The target is a thioesterase domain-containing protein, possibly just one domain of it.

Target sequence: MRKEKYITDLEQWKKGFTFFHEVKVRFSETDMFGHLNNTVPFAYFEEARIEYFKHLGFMSDWTNPLHDTIPVVADLQCDYLKQIFFDEKLKVYVKAETIGNSSVDIHYMAIDEHGRMGFTGRGTVVQISRHTGKGVAWTEEMKTLFMGEKSLLGK

Starting minibinder sequence: PPEIFIGIEIRRIRNFDSDDDTYVVVIKLIGDNGNRARFEFRFDDDDDFPDFFPANFADFFAERFADFRGFDAEYILRIVRAALDIALR

Structure prediction before any mutation:
């Protein structure tokens, strides 16, 4: 965290997002005053991240029990900016910000129907071997897919 | 840029010797009255987090953040627990 802020230039950071998953706040996800329970954004991030990985084509291998590699989450962060209410629609944007050898820093922003940011976050995902627990490098194809949301080539 | 009123970060530290992971949790609070606080906790997989969450956190929260839109120390704990549940998947 802490001394390192993952949003250094808000306007440029926002422009990097292209993929989103839409959620609608359910009654069961709110407290007695109609506010989204702040336990829920982590589940929205997970849901959006999985849809992003499906969109990139990674999930078929990662859900195959015969496939050696799986993704694991190394850290999570959520920053709450305003209250969200029952029945609001949110676009949960997802992007790969920094791609390492076997890791990727995933960033999120949740935008309400009026274009306002409700919460943001990030989390590092690492590809590991099921058998050894050690990091497994992204293939060049996987790296290209992570970066393709920012490139006209490869679309 | 929008001002954050709560920030929660969880970092997972692998412990190869014991198969138990260690977690570092950072909680940042910014109150309506401008009060600011940052807490950092460290604990193991063994899920003792609620038991070691210091009683002074609850008192500190009540003193400095009393009118903080339905947030109390227990609610902050539930947010951290939800994040930990996701991290363990």
């Amino acid at each position: 965290m802490r001394k390192e802020k993952y949003i250094t230039d808000l306007e440029q950071w926002k422009k990097g997002f292209t993929f989103f998953h839409e959620v609608k706040v359910r009654f069961s996800e709110t407290d007695m005053f109609g506010h989204l329970n702040n336990t829920v954004p982590f589940a929205y991030f997970e849901e959006a991240r999985i849809e992003y990985f499906k969109h990139l084509g990674f999930m078929s291998d990662w859900t195959n029990p015969l496939h050696d590699t799986i993704p694991v989450v190394a850290d999570l962060q959520c920053d709450y900016l305003k209250q969200i209410f029952f029945d609001e629609k949110l676009k949960v944007y997802v992007k790969a910000e920094t791609i390492g050898n076997s890791s990727v820093d995933i960033h999120y922003m949740a935008i309400d129907e009026h274009g306002r940011m409700g919460f943001t976050g990030r989390g590092t995902v690492v590809q590991i071997s099921r058998h050894t627990g050690k990091g497994v490098a992204w293939t060049e194809e996987m790296k290209t897919l992570f970066m393709g949301e920012k490139s006209l080539l490869g679309k | 840029p929008p001002e954050i009123f709560i920030g929660i970060e969880i970092r997972r530290i692998r412990n190869f010797d014991s198969d138990d992971d260690t977690y570092v949790v950072v909680i940042k609070l910014i109150g309506d009255n401008g009060n600011r606080a940052r807490f950092e906790f460290r604990f193991d997989d063994d899920d003792d987090f609620p038991d070691f969450f210091p009683a002074n956190f609850a008192d500190f929260f009540a003193e400095r953040f009393a009118d903080f839109r339905g947030f109390d120390a227990e609610y902050i704990l539930r947010i951290v627990r939800a994040a930990l549940d996701i991290a363990l998947r």

All structures here are computed rather than measured, so every effect on binding is a prediction.

## Variant 1

Would p.Ile6Met outcompete the starting design for the target? Yes, it is predicted to win by a wide margin, and it becomes the incumbent. In the binder's first strand, Ile6 packs against target Tyr80 and shares a backbone hydrogen bond with it. Methionine keeps both and also reaches target Asn38, so its longer, flexible chain probably fills this space better.

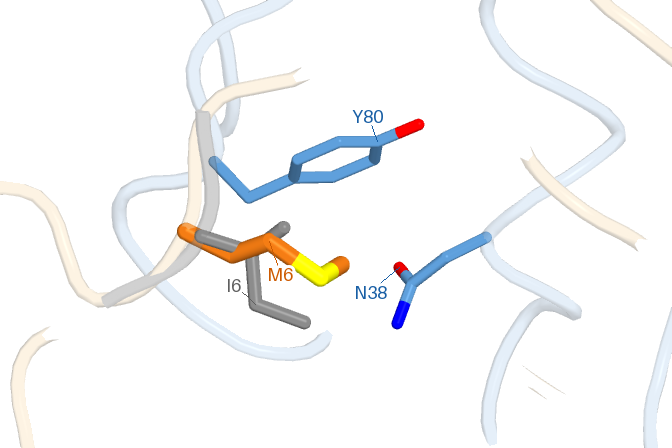
The p.Ile6Met site, with the old side chain gray, the new one orange and target Asn38 and Tyr80 blue. Here and below, any dashes link polar atoms that lie close in one sampled model; a bond that most other predictions lack is treated as absent in the text.

## Variant 2

What is the impact of p.Glu3Leu/p.Ile86Tyr on binding strength? Predicted strength falls sharply. In the binder's second helix, Tyr86 meets target Phe42, Ala43 and Glu46, as isoleucine does. In the opening loop, Leu3 loses a glancing contact with target Leu81, which binder Pro2 also releases. Either a loosened loop or an oversized ring could be responsible.

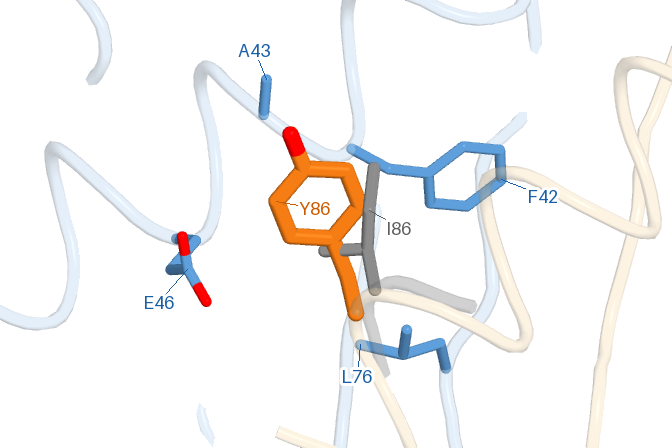
The p.Ile86Tyr site beside target Phe42, Ala43, Glu46 and Leu76.

## Variant 3

Is p.Arg12Ala harmful or helpful? Very harmful, the prediction suggests. This first-strand position keeps its backbone hydrogen bond to target Ala74, while binder Ile4 slips off target Tyr80 and other contacts appear. These shifts do not explain so large a loss.

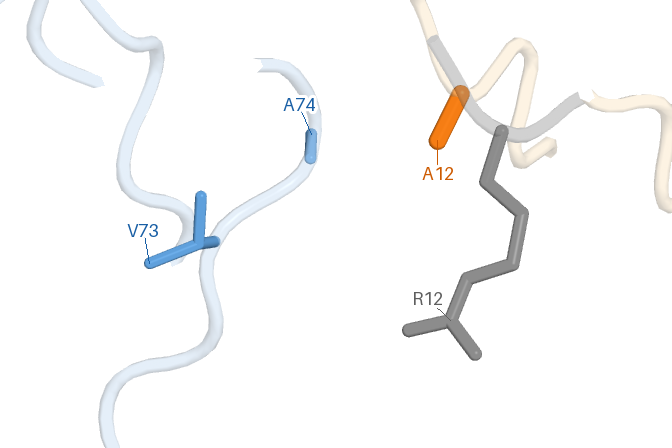
The p.Arg12Ala site near target Val73 and Ala74.

## Variant 4

Can I order p.Tyr75Gln without worrying about losing binding? No, binding is expected to drop. From the binder's second helix, Tyr75 hydrogen-bonds to target Asn38, including its backbone. Glutamine makes no lasting contact, and binder Met6 also leaves Asn38. Polarity alone seems insufficient without tyrosine's reach and rigidity.

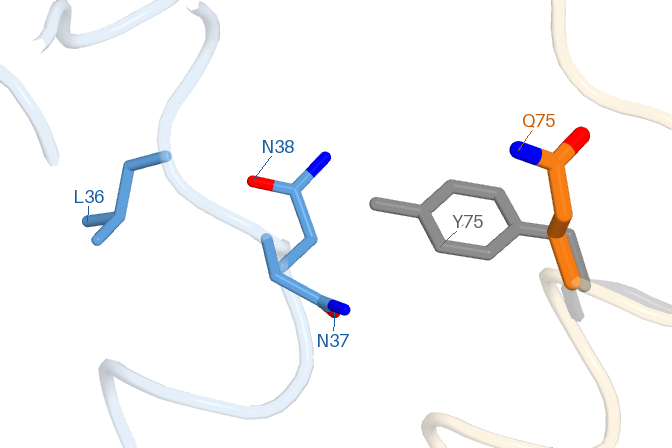
The p.Tyr75Gln site facing target Leu36, Asn37 and Asn38.

## Variant 5

True or false: would p.Ala83Glu cost the binder some binding? True, the predicted loss is large. Ala83, in the binder's second helix, rests against target Phe42. With glutamate, no reliable binding arrangement emerges, probably because this snug, nonpolar spot cannot take a larger, charged group.

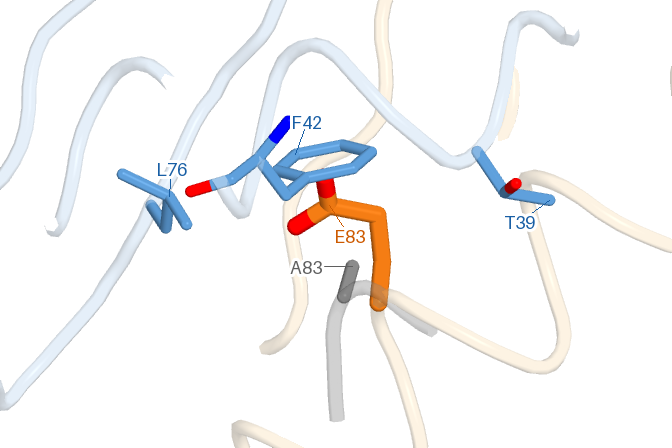
The p.Ala83Glu variant laid onto the earlier design's pose, near target Thr39, Phe42 and Leu76.

## Variant 6

How does p.Met6His/p.Arg11Tyr affect binding? Very unfavourably: modelled binding suffers, and the binder cannot be placed with confidence. In its first strand, Met6 lies against target Asn38 and Tyr80, and Arg11 against Asp75. The substitutions replace flexible chains with rings and remove a positive charge beside an acid; either may be at fault.

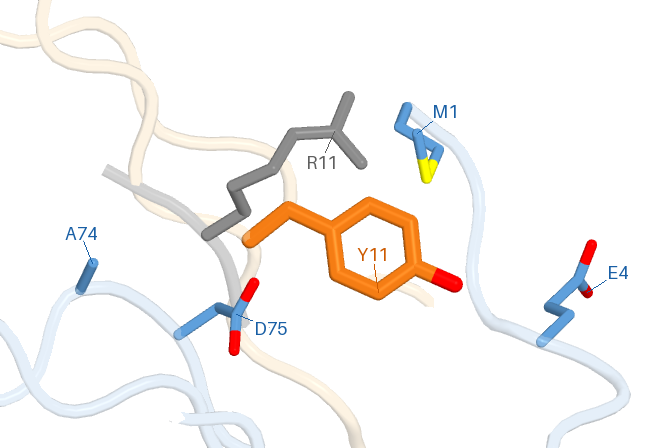
The p.Arg11Tyr site, with the variant laid onto the earlier design's pose, near target Glu4, Ala74 and Asp75.

## Variant 7

Would p.Val26Lys/p.Ile79Leu outcompete the incumbent? No, it is predicted to lose. In the binder's second strand, Lys26 gives up valine's faint contact with target Glu4. Leu79 retains isoleucine's packing against target Asn38 and Thr39, but its helix neighbour Tyr75 loses the bond to Asn38's backbone. The altered branching may nudge the helix, though neither substitution is isolated.

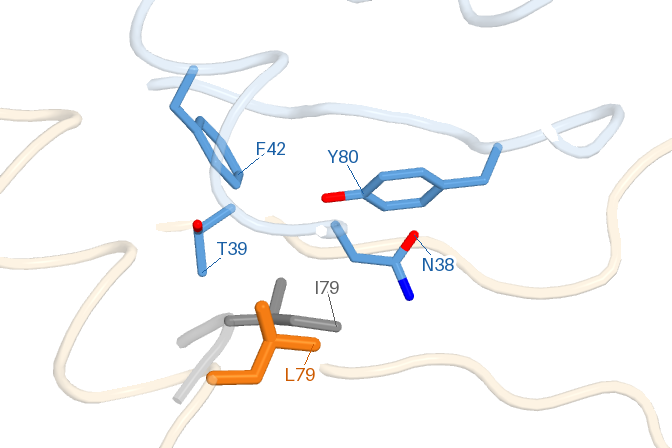
The p.Ile79Leu site among target Asn38, Thr39, Phe42 and Tyr80.

## Variant 8

What is the impact of p.Arg38Ser/p.Ala87Leu on binding strength? Predicted strength is essentially unaffected, so the incumbent stays. Near the binder's helix end, Leu87 covers target Val73 through Leu76, a stretch alanine only grazes. In its third strand, Ser38 loses arginine's salt bridge to target Glu4, but also its unfavourable closeness to target Arg2. Gains and losses may cancel.

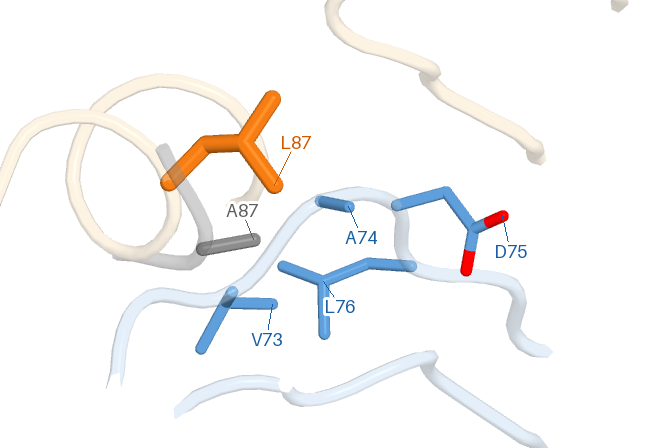
The p.Ala87Leu site against target Val73, Ala74, Asp75 and Leu76.

## Variant 9

Is p.Ile4Met/p.Arg38Gln/p.Tyr75Met harmful or helpful? Very harmful, according to the prediction. The binder adopts a different pose. Its Ile4 packing against target Asp79, Tyr80 and Leu81 disappears, as do Arg38's salt bridge to Glu4 and Tyr75's bonds to Asn38. Binder Met4 instead meets target Pro65, and Met75 meets Arg130. Removing these anchors together probably unseats it.

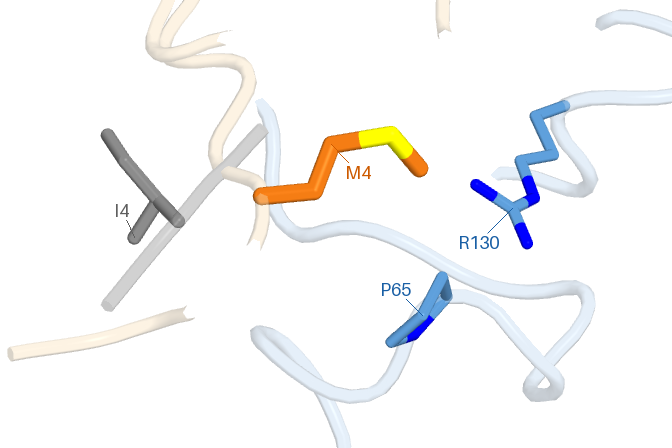
The p.Ile4Met site near target Pro65 and Arg130, with the old binder laid onto the new pose.

## Variant 10

Can I order p.Gly7Arg/p.Ile10Leu without worrying about losing binding? Yes, predicted binding improves, and this becomes the incumbent. In the binder's first strand, Gly7 hardly reaches the target. Arginine lies across target Gln77 and Asp79, forms a salt bridge with Asp79 and hydrogen-bonds to Glu4's backbone. Binder Leu10 preserves the backbone bond to target Leu76. Arginine suits this acidic patch, but the gain belongs to the pair.

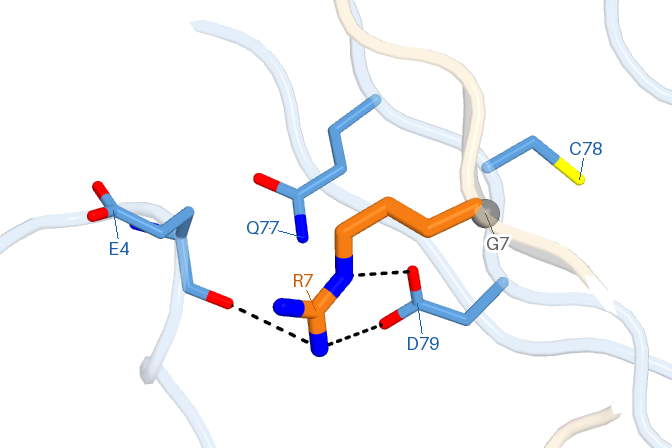
The p.Gly7Arg site with target Glu4, Gln77, Cys78 and Asp79.

## Variant 11

True or false: would p.Ile4Glu cost the binder some binding? True, modelled binding falls steeply. Ile4 holds the binder's opening loop against target Asp79, Tyr80 and Leu81. Glutamate keeps none of this, and binder Pro2 loses target Ile7, Leu81 and Met117. An acid probably fits badly between nonpolar side chains and another acid.

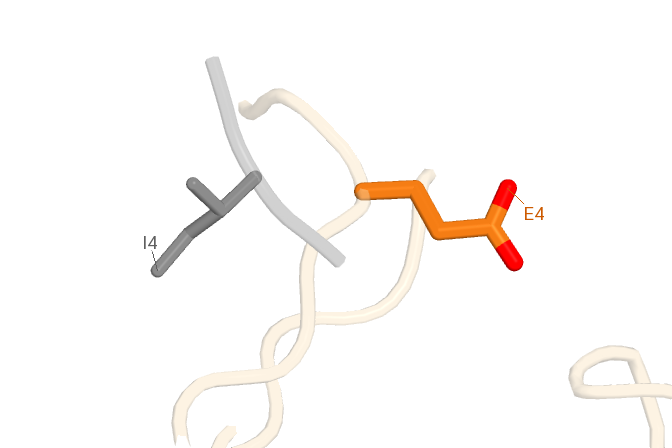
The p.Ile4Glu site, with the old binder laid onto the new pose and no target residue close enough to draw.

## Variant 12

How does p.Phe5Thr affect binding? Very unfavourably: predicted binding suffers greatly. In the binder's first strand, Phe5 spreads over target Tyr80, Leu81 and Lys82. Threonine keeps the backbone pairing with Tyr80 and adds a hydrogen bond there, but loses the packing. A broad ring seems worth more here than the extra bond.

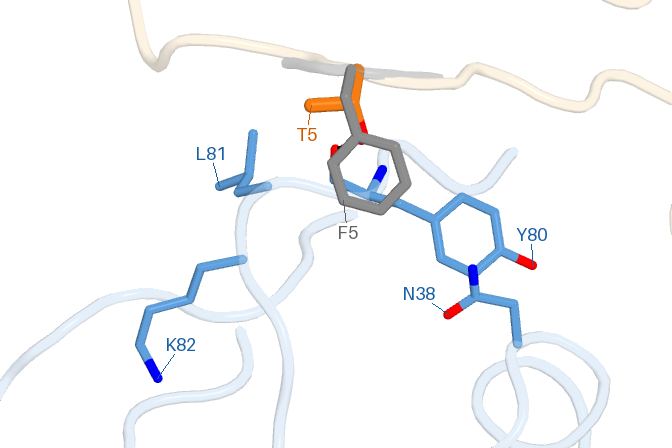
The p.Phe5Thr site beside target Asn38, Tyr80, Leu81 and Lys82.

## Variant 13

Would p.Arg11Val/p.Arg78Pro outcompete the incumbent? No, it is predicted to lose badly, with no dependable pose. Binder Arg11 lies against target Asp75, whereas binder Arg78 only brushes Thr39. Valine removes the charge beside that aspartate, and proline probably disrupts the binder's second helix. Their effects cannot be separated.

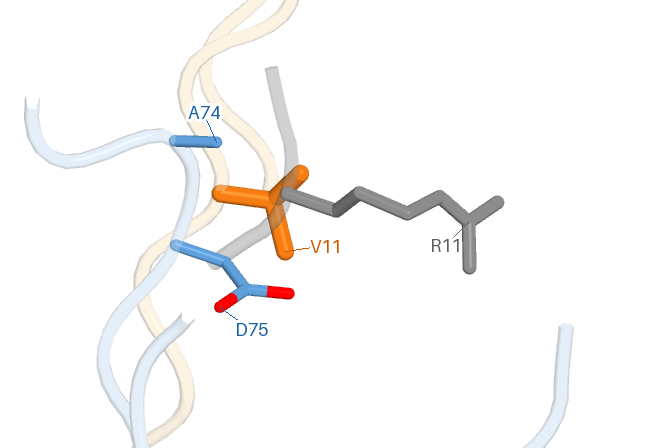
The p.Arg11Val site near target Ala74 and Asp75.

## Variant 14

What is the impact of p.Glu3Asp/p.Phe5Tyr/p.Ile79Leu on binding strength? Predicted strength decreases greatly. Binder Asp3 stays peripheral, and Tyr5 retains phenylalanine's contacts with target Tyr80 through Lys82. The losses cluster on the binder's helix: Leu79 leaves target Thr39, Tyr75 loses contacts with Asn38, and Ala83 leaves Phe42. As in variant 7, Leu79 is suspect but unproven.

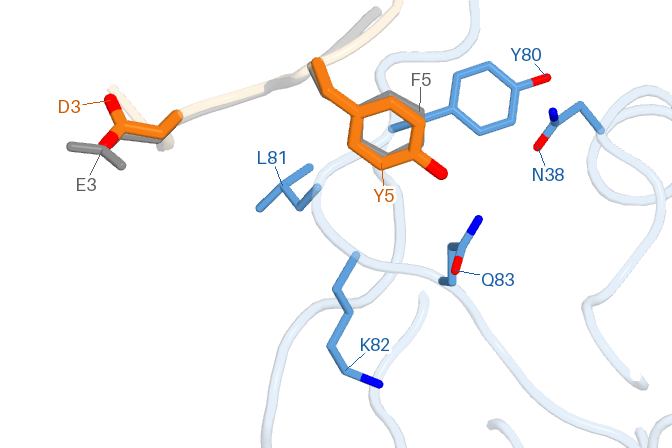
The p.Phe5Tyr and p.Glu3Asp sites near target Asn38, Tyr80, Leu81, Lys82 and Gln83.

## Variant 15

Is p.Ile8Glu/p.Arg14Met/p.Phe71Met harmful or helpful? Very harmful in the prediction, which yields no trustworthy placement. The binder's first-strand Ile8 packs against target Phe42 and pairs with Cys78's backbone. In its loops, Arg14 bonds to target Gly133's backbone and Phe71 skims Asn38. Burying glutamate against Phe42 is a likely problem, though the methionines may contribute.

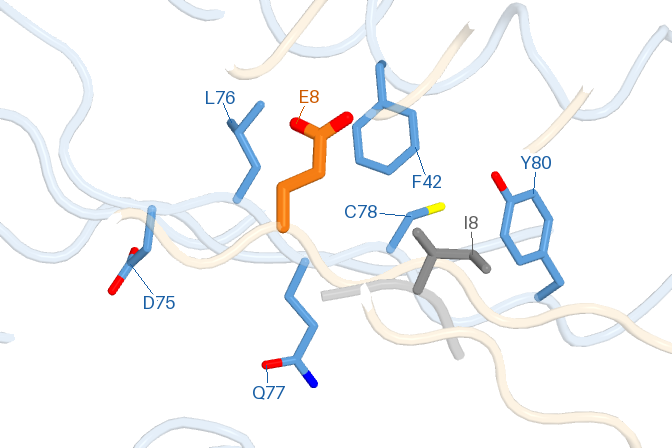
The p.Ile8Glu site, with the variant laid onto the earlier design's pose, near target Phe42, Leu76, Cys78 and Tyr80.

## Variant 16

Can I order p.Phe5Tyr/p.Arg7Gln without worrying about losing binding? Yes, predicted binding holds about steady, and the incumbent remains. Binder Tyr5 keeps the ring packing and adds hydrogen bonds to target Asn38 and Gln83. Binder Gln7 still lies across target Gln77 and Asp79, but trades the salt bridge for a hydrogen bond and loses Glu4. These changes may offset each other.

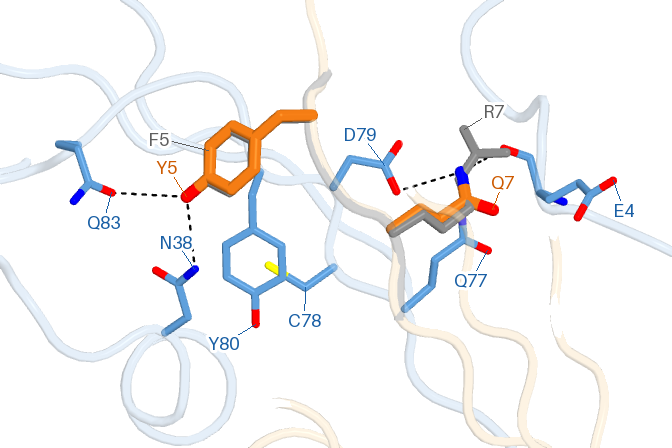
The p.Phe5Tyr and p.Arg7Gln sites with target Glu4, Asn38, Gln77, Asp79, Tyr80 and Gln83.

## Variant 17

True or false: would p.Phe5Tyr/p.Glu9Ala/p.Ala87Leu cost the binder some binding? False; it gains predicted binding and becomes the incumbent. Binder Tyr5 adds a hydrogen bond to target Asn38, and Leu87 covers target Val73 through Leu76. In the first strand, Ala9 keeps contact with target Gln77 while removing a negative charge near target Glu4, which now forms a salt bridge with binder Arg7. Relieving that repulsion may help, but no substitution earns sole credit.

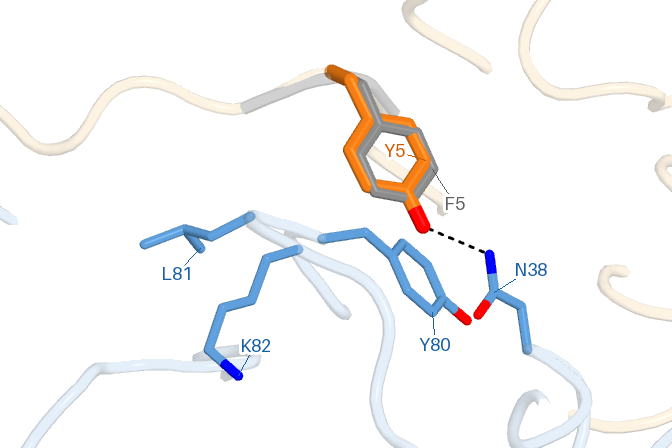
The p.Phe5Tyr site against target Asn38, Tyr80, Leu81 and Lys82.

## Variant 18

How does p.Val26Thr/p.Leu29Val/p.Ile79Thr affect binding? Unfavourably: modelled binding suffers. The binder's second-strand positions 26 and 29 have little or no target contact before or after. Its Thr79 still meets target Asn38 and Thr39, but Tyr5 loses its bond to Asn38 and Arg7 its salt bridge to Glu4. Smaller or more polar side chains may support the interface less well; the cause is unresolved.

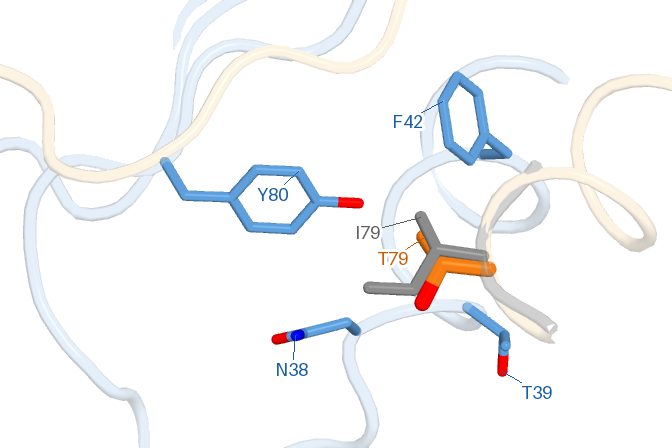
The p.Ile79Thr site among target Asn38, Thr39, Phe42 and Tyr80.

## What this target wants

The best design is variant 17, which carries p.Phe5Tyr/p.Ile6Met/p.Gly7Arg/p.Glu9Ala/p.Ile10Leu/p.Ala87Leu and is predicted to bind far better than the starting design.

Final sequence: PPEIYMRIALRRIRNFDSDDDTYVVVIKLIGDNGNRARFEFRFDDDDDFPDFFPANFADFFAERFADFRGFDAEYILRIVRAALDILLR

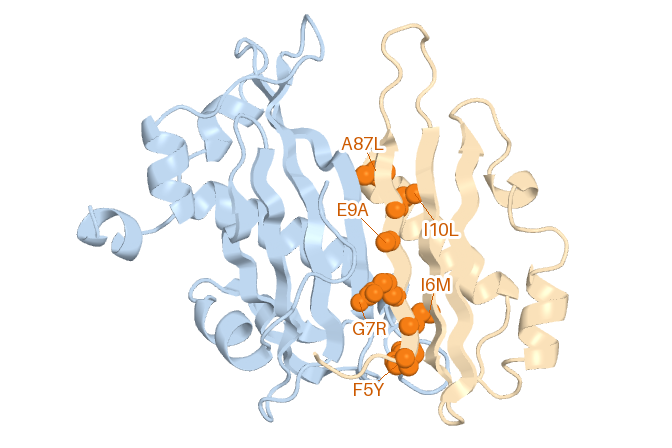
The final complex, with the target pale blue, the binder pale orange and side chains that differ from the start as orange spheres.

The predictions favour a binder strand whose backbone pairs with target Ala74 through Tyr80, preceded by a loop anchored through nonpolar Pro2 and Ile4. Along that strand they favour an aromatic ring at 5, methionine at 6, and isoleucine at 8 against target Phe42. Near target Glu4 and Asp79, the best design has arginine at 7 and uncharged alanine at 9. Binder Arg12 is worth keeping, as probably is Arg11.

On the binder's helix, they favour Tyr75 and probably Ile79 against target Asn38, small Ala83 and aliphatic Ile86 against Phe42, and room for Leu87 beside Leu76. They disfavour acids at binder positions 4 and 83, and losing the ring at 5 or 75. On the weaker evidence of combined substitutions, they also argue against glutamate at 8 and proline within the helix.